# Nanobody variants against a Bacteroidales helicase-associated domain

A lone tryptophan sits among aliphatic, polar and charged side chains at a mostly helical site on the target, a helicase-associated domain-containing protein from Bacteroidales.

Target sequence: MKNALRWQQNYDLLKAYIAEHHQLPDKKKVENRGLLNWWKYNKKLIKQGRLPHEQLLMLLQLNEMRTKSNGSLVDIASSEPSLT

Starting nanobody: EVQLVESGGGLVQPGGSLRLSCAASGRTISLYNMAWYRQAPGKGRELVAGIYVLGSTKYADSVKGRFTISRDNAKNTLYLQMNSLRPEDTAVYYCAAYDVLKDLYTGGSSKDNLYWGQGTLVTVSS

Structure prediction before any mutation:
Amino acid sequence: MKNALRWQQNYDLLKAYIAEHHQLPDKKKVENRGLLNWWKYNKKLIKQGRLPHEQLLMLLQLNEMRTKSNGSLVDIASSEPSLT
Amino acid sequence: EVQLVESGGGLVQPGGSLRLSCAASGRTISLYNMAWYRQAPGKGRELVAGIYVLGSTKYADSVKGRFTISRDNAKNTLYLQMNSLRPEDTAVYYCAAYDVLKDLYTGGSSKDNLYWGQGTLVTVSS
């Protein structure tokens, strides 16, 4: 139960970071270590099938904030020259 | 790996309608951002419409109000309803799927996460 509050706190911190910087925290900065470790832990739980579905959707939403801000669907497909 | 097969293309008169389908196999599309692209002869491939995992949509300005993207996760199929077709809509239409879990794992967007169908031809001609 108290882990759910801590999970939400880390989610909110990472959401605020991505909203401001449009990217994941820089792994070379010591102050980002806690959020990046939390992010990596949740990715491990996804791989193991152990992350609740609601939390999976929340993490996908965070990733979409990064992806949408960079226009990835449009930019990825249209930034290459016509195919070889 | 996800495999995509488009269908529903054909010859249609201006003002007509077509509905394109993209049947997916190998993986469920529920965790992919899905899109339709098109490529006219001698031109680059351009985004027509996209639908994100969480349900939001995006359209090229040239098709807004005429085309509707949708998906049916139970049938593992993406659709494009095309109304009020014009000669400039003539193109090969491609279904695309973007693997959002792979994107999340790597922390970066890449064309390596993008999968394509073989395309279906739409010709709008009187």

Residues are numbered sequentially along each chain, not by an antibody scheme. All structures and binding outcomes here are predicted, and none is measured. Each mutant is built on, and compared with, the baseline, meaning the best design so far.

## 1. Positions 54 and 104

With tyrosine in place of Leu54 in CDR2 and aspartate in place of Leu104 in CDR3, predicted affinity decreases sharply. In the baseline, Leu54 touches target Gln61, while Leu104 nestles among target Lys43, Leu59, Leu60 and Asn63. The mutant has no reliable pose. Burying a charge at 104 is a plausible cost, but the edits are not separated.

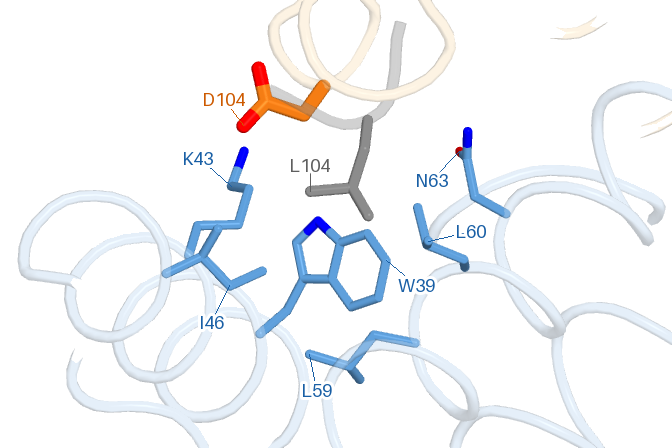
Aspartate (orange) in place of Leu104 (gray), overlaid on the baseline pose, with target Trp39, Lys43 and Leu60 in blue. The close-ups each come from a single predicted structure, whose polar contacts are dashed; the text goes by what most predictions agree on, which may be fewer bonds.

## 2. Positions 101 and 103

Tryptophan in place of Leu101 and asparagine in place of Asp103, both in CDR3, greatly decrease predicted affinity. Baseline Leu101 rests against target Ile46, and Asp103 hydrogen-bonds to target Asn63. The mutant cannot be placed with confidence, so crowding by the indole is only a possibility.

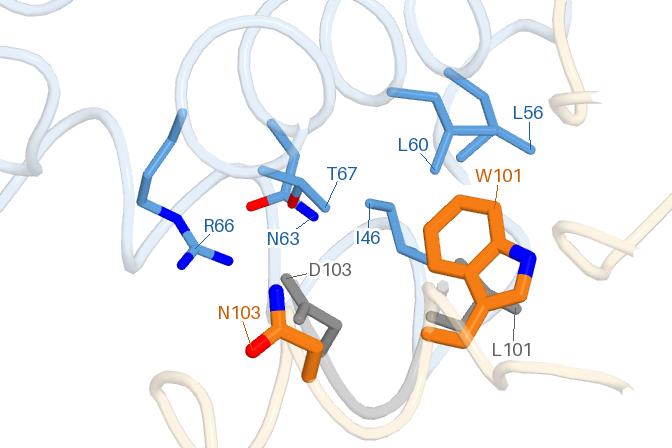
Tryptophan in place of Leu101 and asparagine in place of Asp103, overlaid on the baseline pose near target Ile46 and Asn63.

## 3. Position 104

Phenylalanine in place of Leu104 decreases predicted affinity. No trustworthy pose emerges to compare with leucine's fit against target Leu59 and Leu60. Since both side chains are hydrophobic, shape probably matters here too.

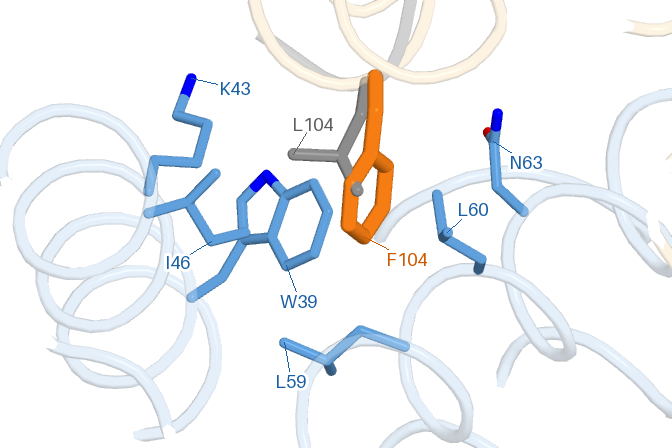
Phenylalanine in place of Leu104, with target Trp39, Lys43, Leu59 and Leu60.

## 4. Positions 35 and 52

Threonine in place of Ala35 in CDR1 and glutamine in place of Tyr52 in CDR2 increase predicted affinity. Where the tyrosine leans on target Lys68, the glutamine lies against target Glu64 and hydrogen-bonds to it. Binder Leu54 picks up target Leu57, while binder Leu104 loses target Leu59. Position 35 has no stable contact before or after, though an indirect contribution remains possible. Both edits enter the baseline.

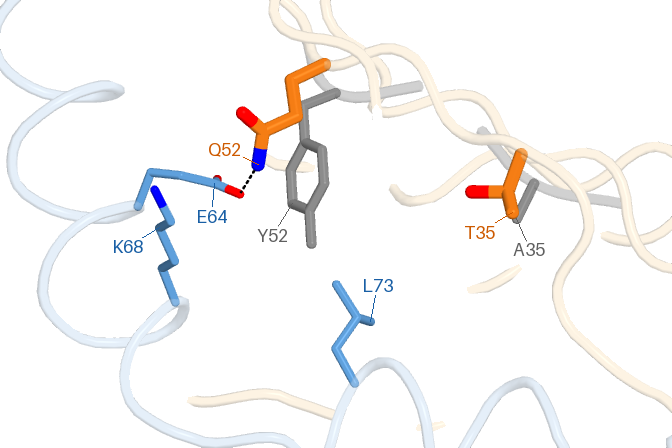
Glutamine in place of Tyr52 and threonine in place of Ala35, with target Glu64, Lys68 and Leu73.

## 5. Position 103

With asparagine in place of Asp103 as the only edit, predicted affinity decreases. The hydrogen bond to target Asn63 survives, but the binder shifts and its framework Trp116 leaves target Ala77. The two side chains are similar in shape, which suggests that the negative charge matters.

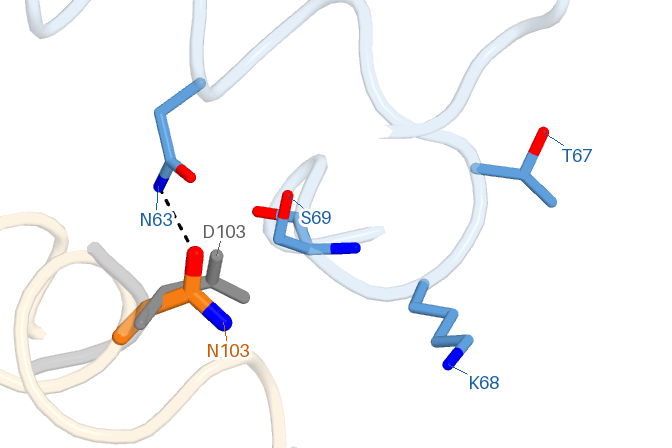
Asparagine in place of Asp103, with target Asn63, Thr67 and Lys68.

## 6. Position 104

Serine in place of Leu104 brings a decrease in predicted affinity. Leucine contacts target Trp39, Lys43, Leu60 and Asn63, whereas serine holds no lasting contact. The pose moves, breaking the bond from binder Gln52 to target Glu64. Serine is probably too small and polar for this pocket.

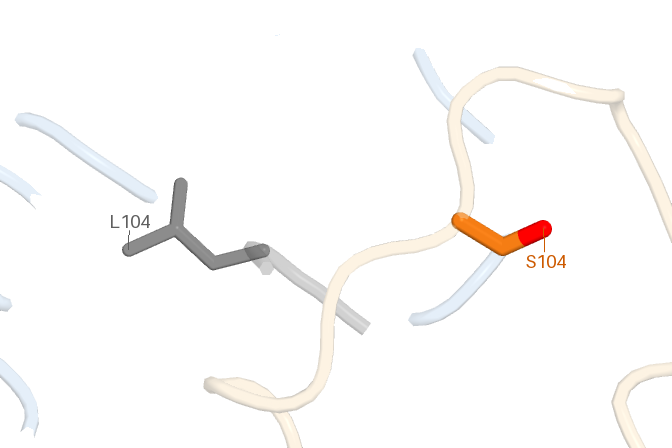
Serine in place of Leu104, with the baseline binder overlaid on the mutant's pose and no target residue near enough to draw.

## 7. Position 104

Glycine in place of Leu104 also decreases predicted affinity. It merely grazes target Arg66, and in the altered pose binder Val100 and Asp103 lose target Leu60 and Asn63, respectively. The leucine appears to anchor the surrounding loop.

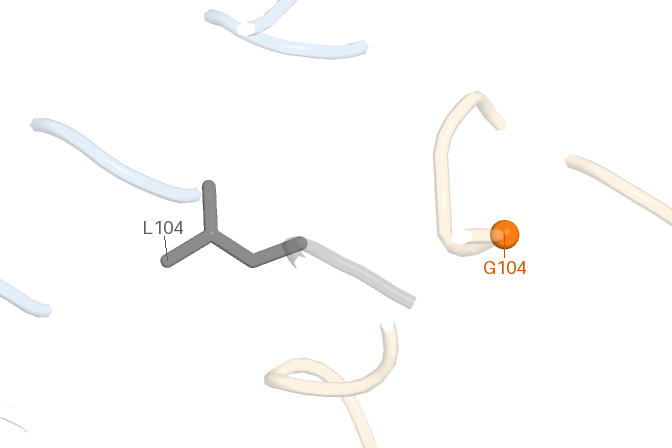
Glycine in place of Leu104, with the baseline binder overlaid on the mutant's pose and no target residue within drawing range.

## 8. Positions 52 and 108

With lysine in place of Gln52 and threonine in place of CDR3's Gly108, predicted affinity increases. Lysine gives up the hydrogen bond and only brushes target Glu64, while position 108 trades a faint contact with target Arg66 for one with Lys68. These contacts explain little, but the pose changes: binder Asp103 forms a salt bridge with target Lys68, and binder Tyr105 gains a backbone hydrogen bond to target Lys43. Both edits are carried forward, with neither credited alone.

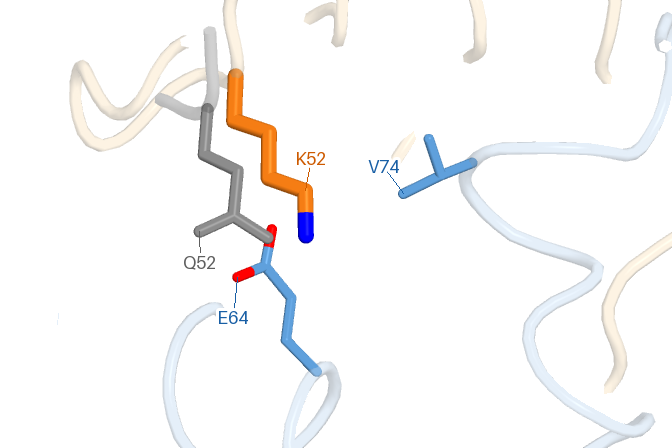
Lysine in place of Gln52, with target Glu64 and Val74.

## 9. Position 109

Proline in place of Ser109 in CDR3 decreases predicted affinity. Serine only skims the target, while proline settles against target Thr67 and Ile76. Binder Lys52 gains a salt bridge to target Glu64, but the shifted CDR3 loses its bridge to target Lys68 and its hydrogen bond to target Lys43. Proline's rigidity may distort the loop.

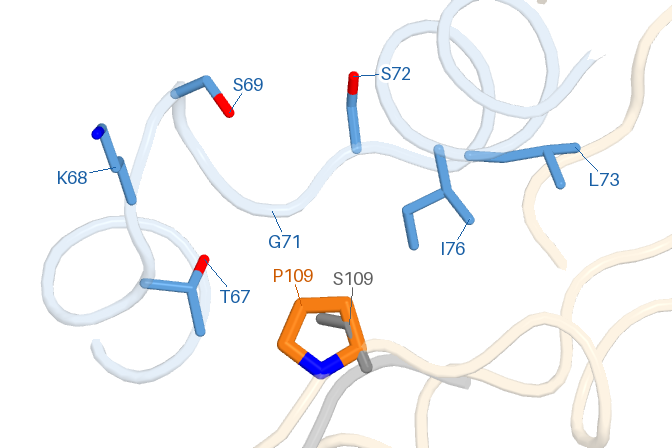
Proline in place of Ser109, with target Thr67, Lys68 and Ile76.

## 10. Position 98

With phenylalanine in place of Tyr98 in CDR3, predicted affinity decreases. Tyrosine lies against target Leu73 and Ile76, and phenylalanine keeps neither contact steadily. The hydroxyl may help orient the ring, although it shows no hydrogen bond to the target.

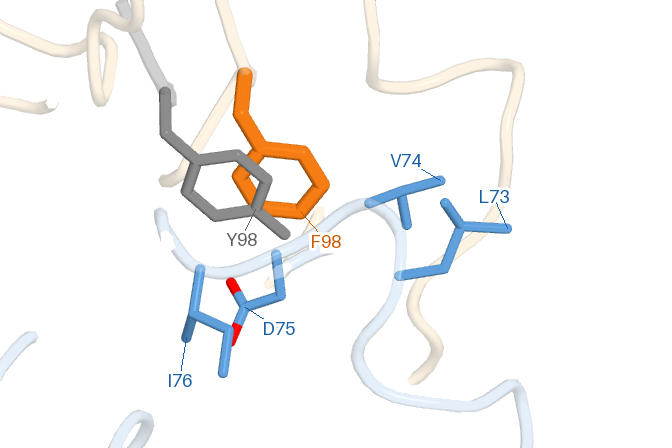
Phenylalanine in place of Tyr98, with target Leu73 and Ile76.

## 11. Position 105

Leucine in place of Tyr105 in CDR3 increases predicted affinity. It retains the backbone hydrogen bond to target Lys43 and the contact with Lys47, and adds packing against target Lys43 and Ile46. A branched aliphatic group seems to suit the isoleucine and the lysines' hydrocarbon stems. As the pose adjusts, binder Lys52 pairs with target Glu64, and binder Asp103 switches its salt bridge from target Lys68 to Arg66. This mutant becomes the baseline.

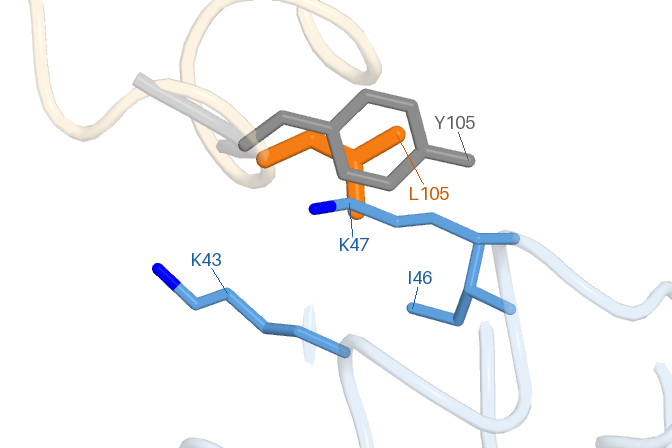
Leucine in place of Tyr105, with target Lys43, Ile46 and Lys47.

## 12. Positions 103 and 111

Asparagine in place of Asp103, paired with tyrosine in place of CDR3's Lys111, decreases predicted affinity. The lysine has no steady partner, whereas tyrosine touches target Ile76 and Glu80 and hydrogen-bonds to the Ile76 backbone. Asparagine still bonds to target Asn63 but forfeits the salt bridge to Arg66, a loss that probably outweighs the gains.

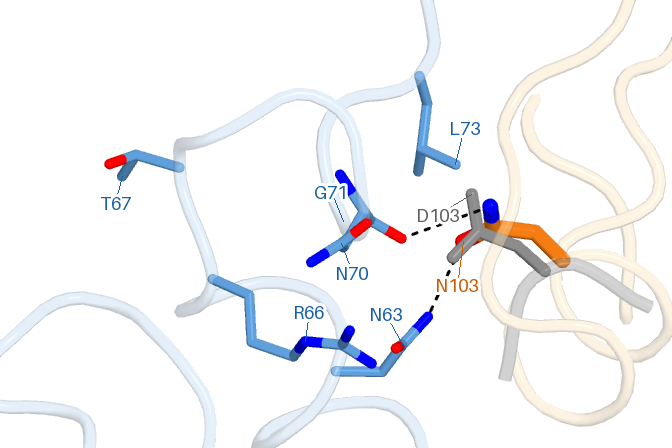
Asparagine in place of Asp103, with target Asn63 and Arg66.

## 13. Positions 98 and 110

With aspartate in place of Tyr98 and leucine in place of CDR3's Ser110, predicted affinity decreases. Aspartate still meets target Leu73, and position 110 goes from grazing that residue to resting on target Ile76. However, the binder moves and loses its salt bridge to target Arg66 and hydrogen bond to target Lys43, which may account for the decline.

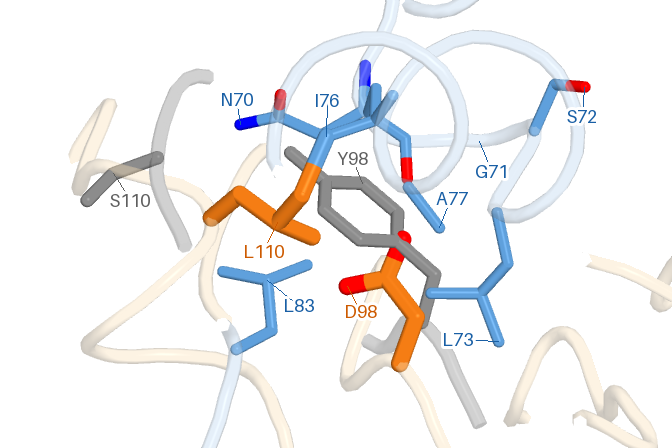
Leucine in place of Ser110 and aspartate in place of Tyr98, with target Leu73 and Ile76.

## 14. Positions 98 and 110

Tryptophan in place of Tyr98 and tyrosine in place of Ser110 likewise decrease predicted affinity. Position 98 leaves target Leu73 for Gly71 and Ile76, and the new tyrosine contacts target Ile76 and bonds to its backbone. The added bulk may displace the loop, since binder Asp103 again loses target Arg66.

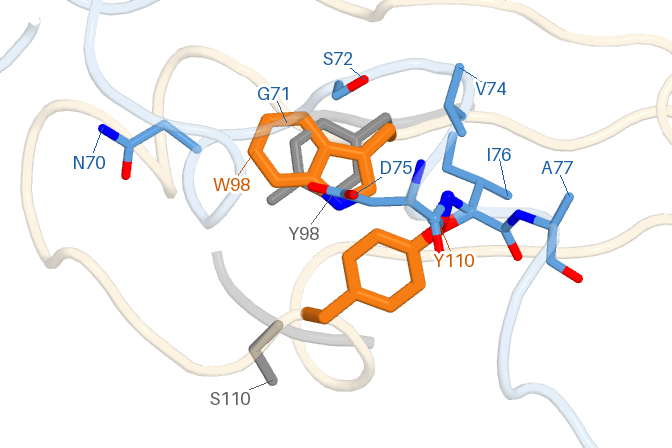
Tyrosine in place of Ser110 and tryptophan in place of Tyr98, with target Gly71 and Ile76.

## 15. Position 104

Arginine in place of Leu104 causes a steep decrease in predicted affinity. Leucine fills the pocket lined by target Trp39, Lys43, Leu59, Leu60 and Asn63, where arginine is presumably too long and too charged. No dependable pose is available to confirm this.

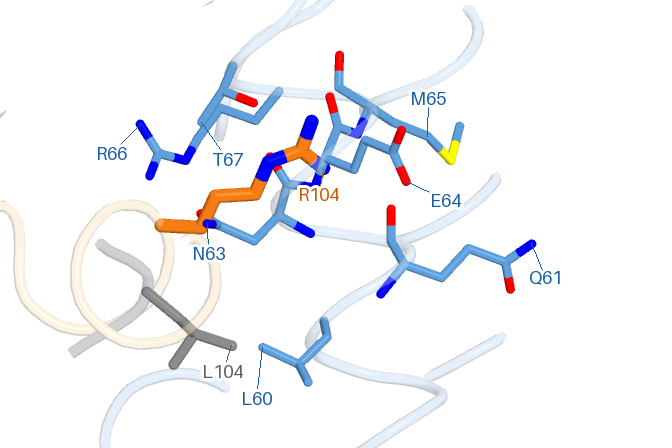
Arginine in place of Leu104, overlaid on the baseline pose near target Leu60, Asn63 and Glu64.

## 16. Positions 54 and 105

With isoleucine in place of Leu54 and aspartate in place of Leu105, predicted affinity decreases greatly. Isoleucine keeps target Gln61 and adds Leu60. Aspartate forms salt bridges with target Lys43 and Lys47, but leucine's packing and backbone bond vanish, and in the new pose binder Asp103 loses target Asn63 and Arg66. Charge pairing looks like a poor substitute for packing here, though neither edit is tested alone.

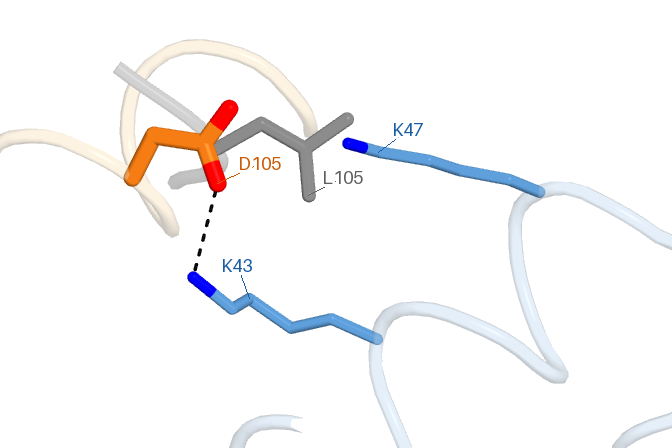
Aspartate in place of Leu105 near target Lys43 and Lys47, with the baseline binder overlaid on the mutant's pose.

## The best design and what the target wants

Mutant 11 ranks highest, with predicted affinity far above the start and an interface modelled with moderate confidence. It carries threonine in place of Ala35, lysine in place of Tyr52, leucine in place of Tyr105 and threonine in place of Gly108.

Final sequence: EVQLVESGGGLVQPGGSLRLSCAASGRTISLYNMTWYRQAPGKGRELVAGIKVLGSTKYADSVKGRFTISRDNAKNTLYLQMNSLRPEDTAVYYCAAYDVLKDLLTGTSSKDNLYWGQGTLVTVSS

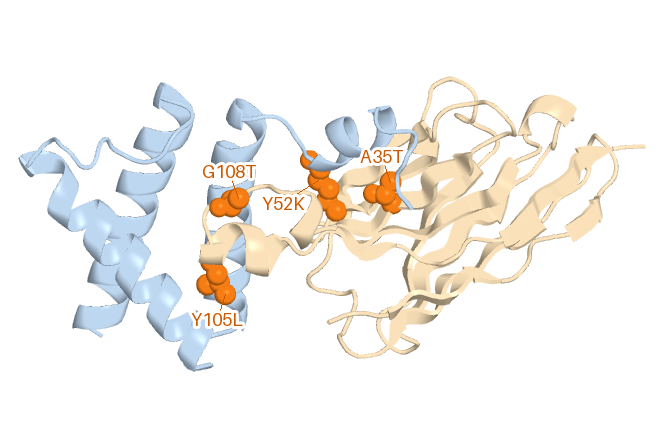
The whole final complex, with the target pale blue, the binder pale orange and side chains that differ from the start as orange spheres.

The predictions favor an interface centered on binder positions 103 to 105: aspartate at 103 for target Asn63 and Arg66, leucine at 104 for the pocket beside target Trp39, and leucine at 105 against target Lys43, Ile46 and Lys47. They also favor tyrosine at 98 against target Leu73. Lysine at 52 complements target Glu64, though its effect is never isolated. Binder framework residues Tyr37 and Trp116 extend the interface to target Ala77.

The predictions disfavor charged, aromatic or tiny side chains at 104, asparagine at 103, proline at 109 and probably aspartate at 105. Extra contacts around target Ile76 do not appear to repay the loss of binder Asp103's salt bridge.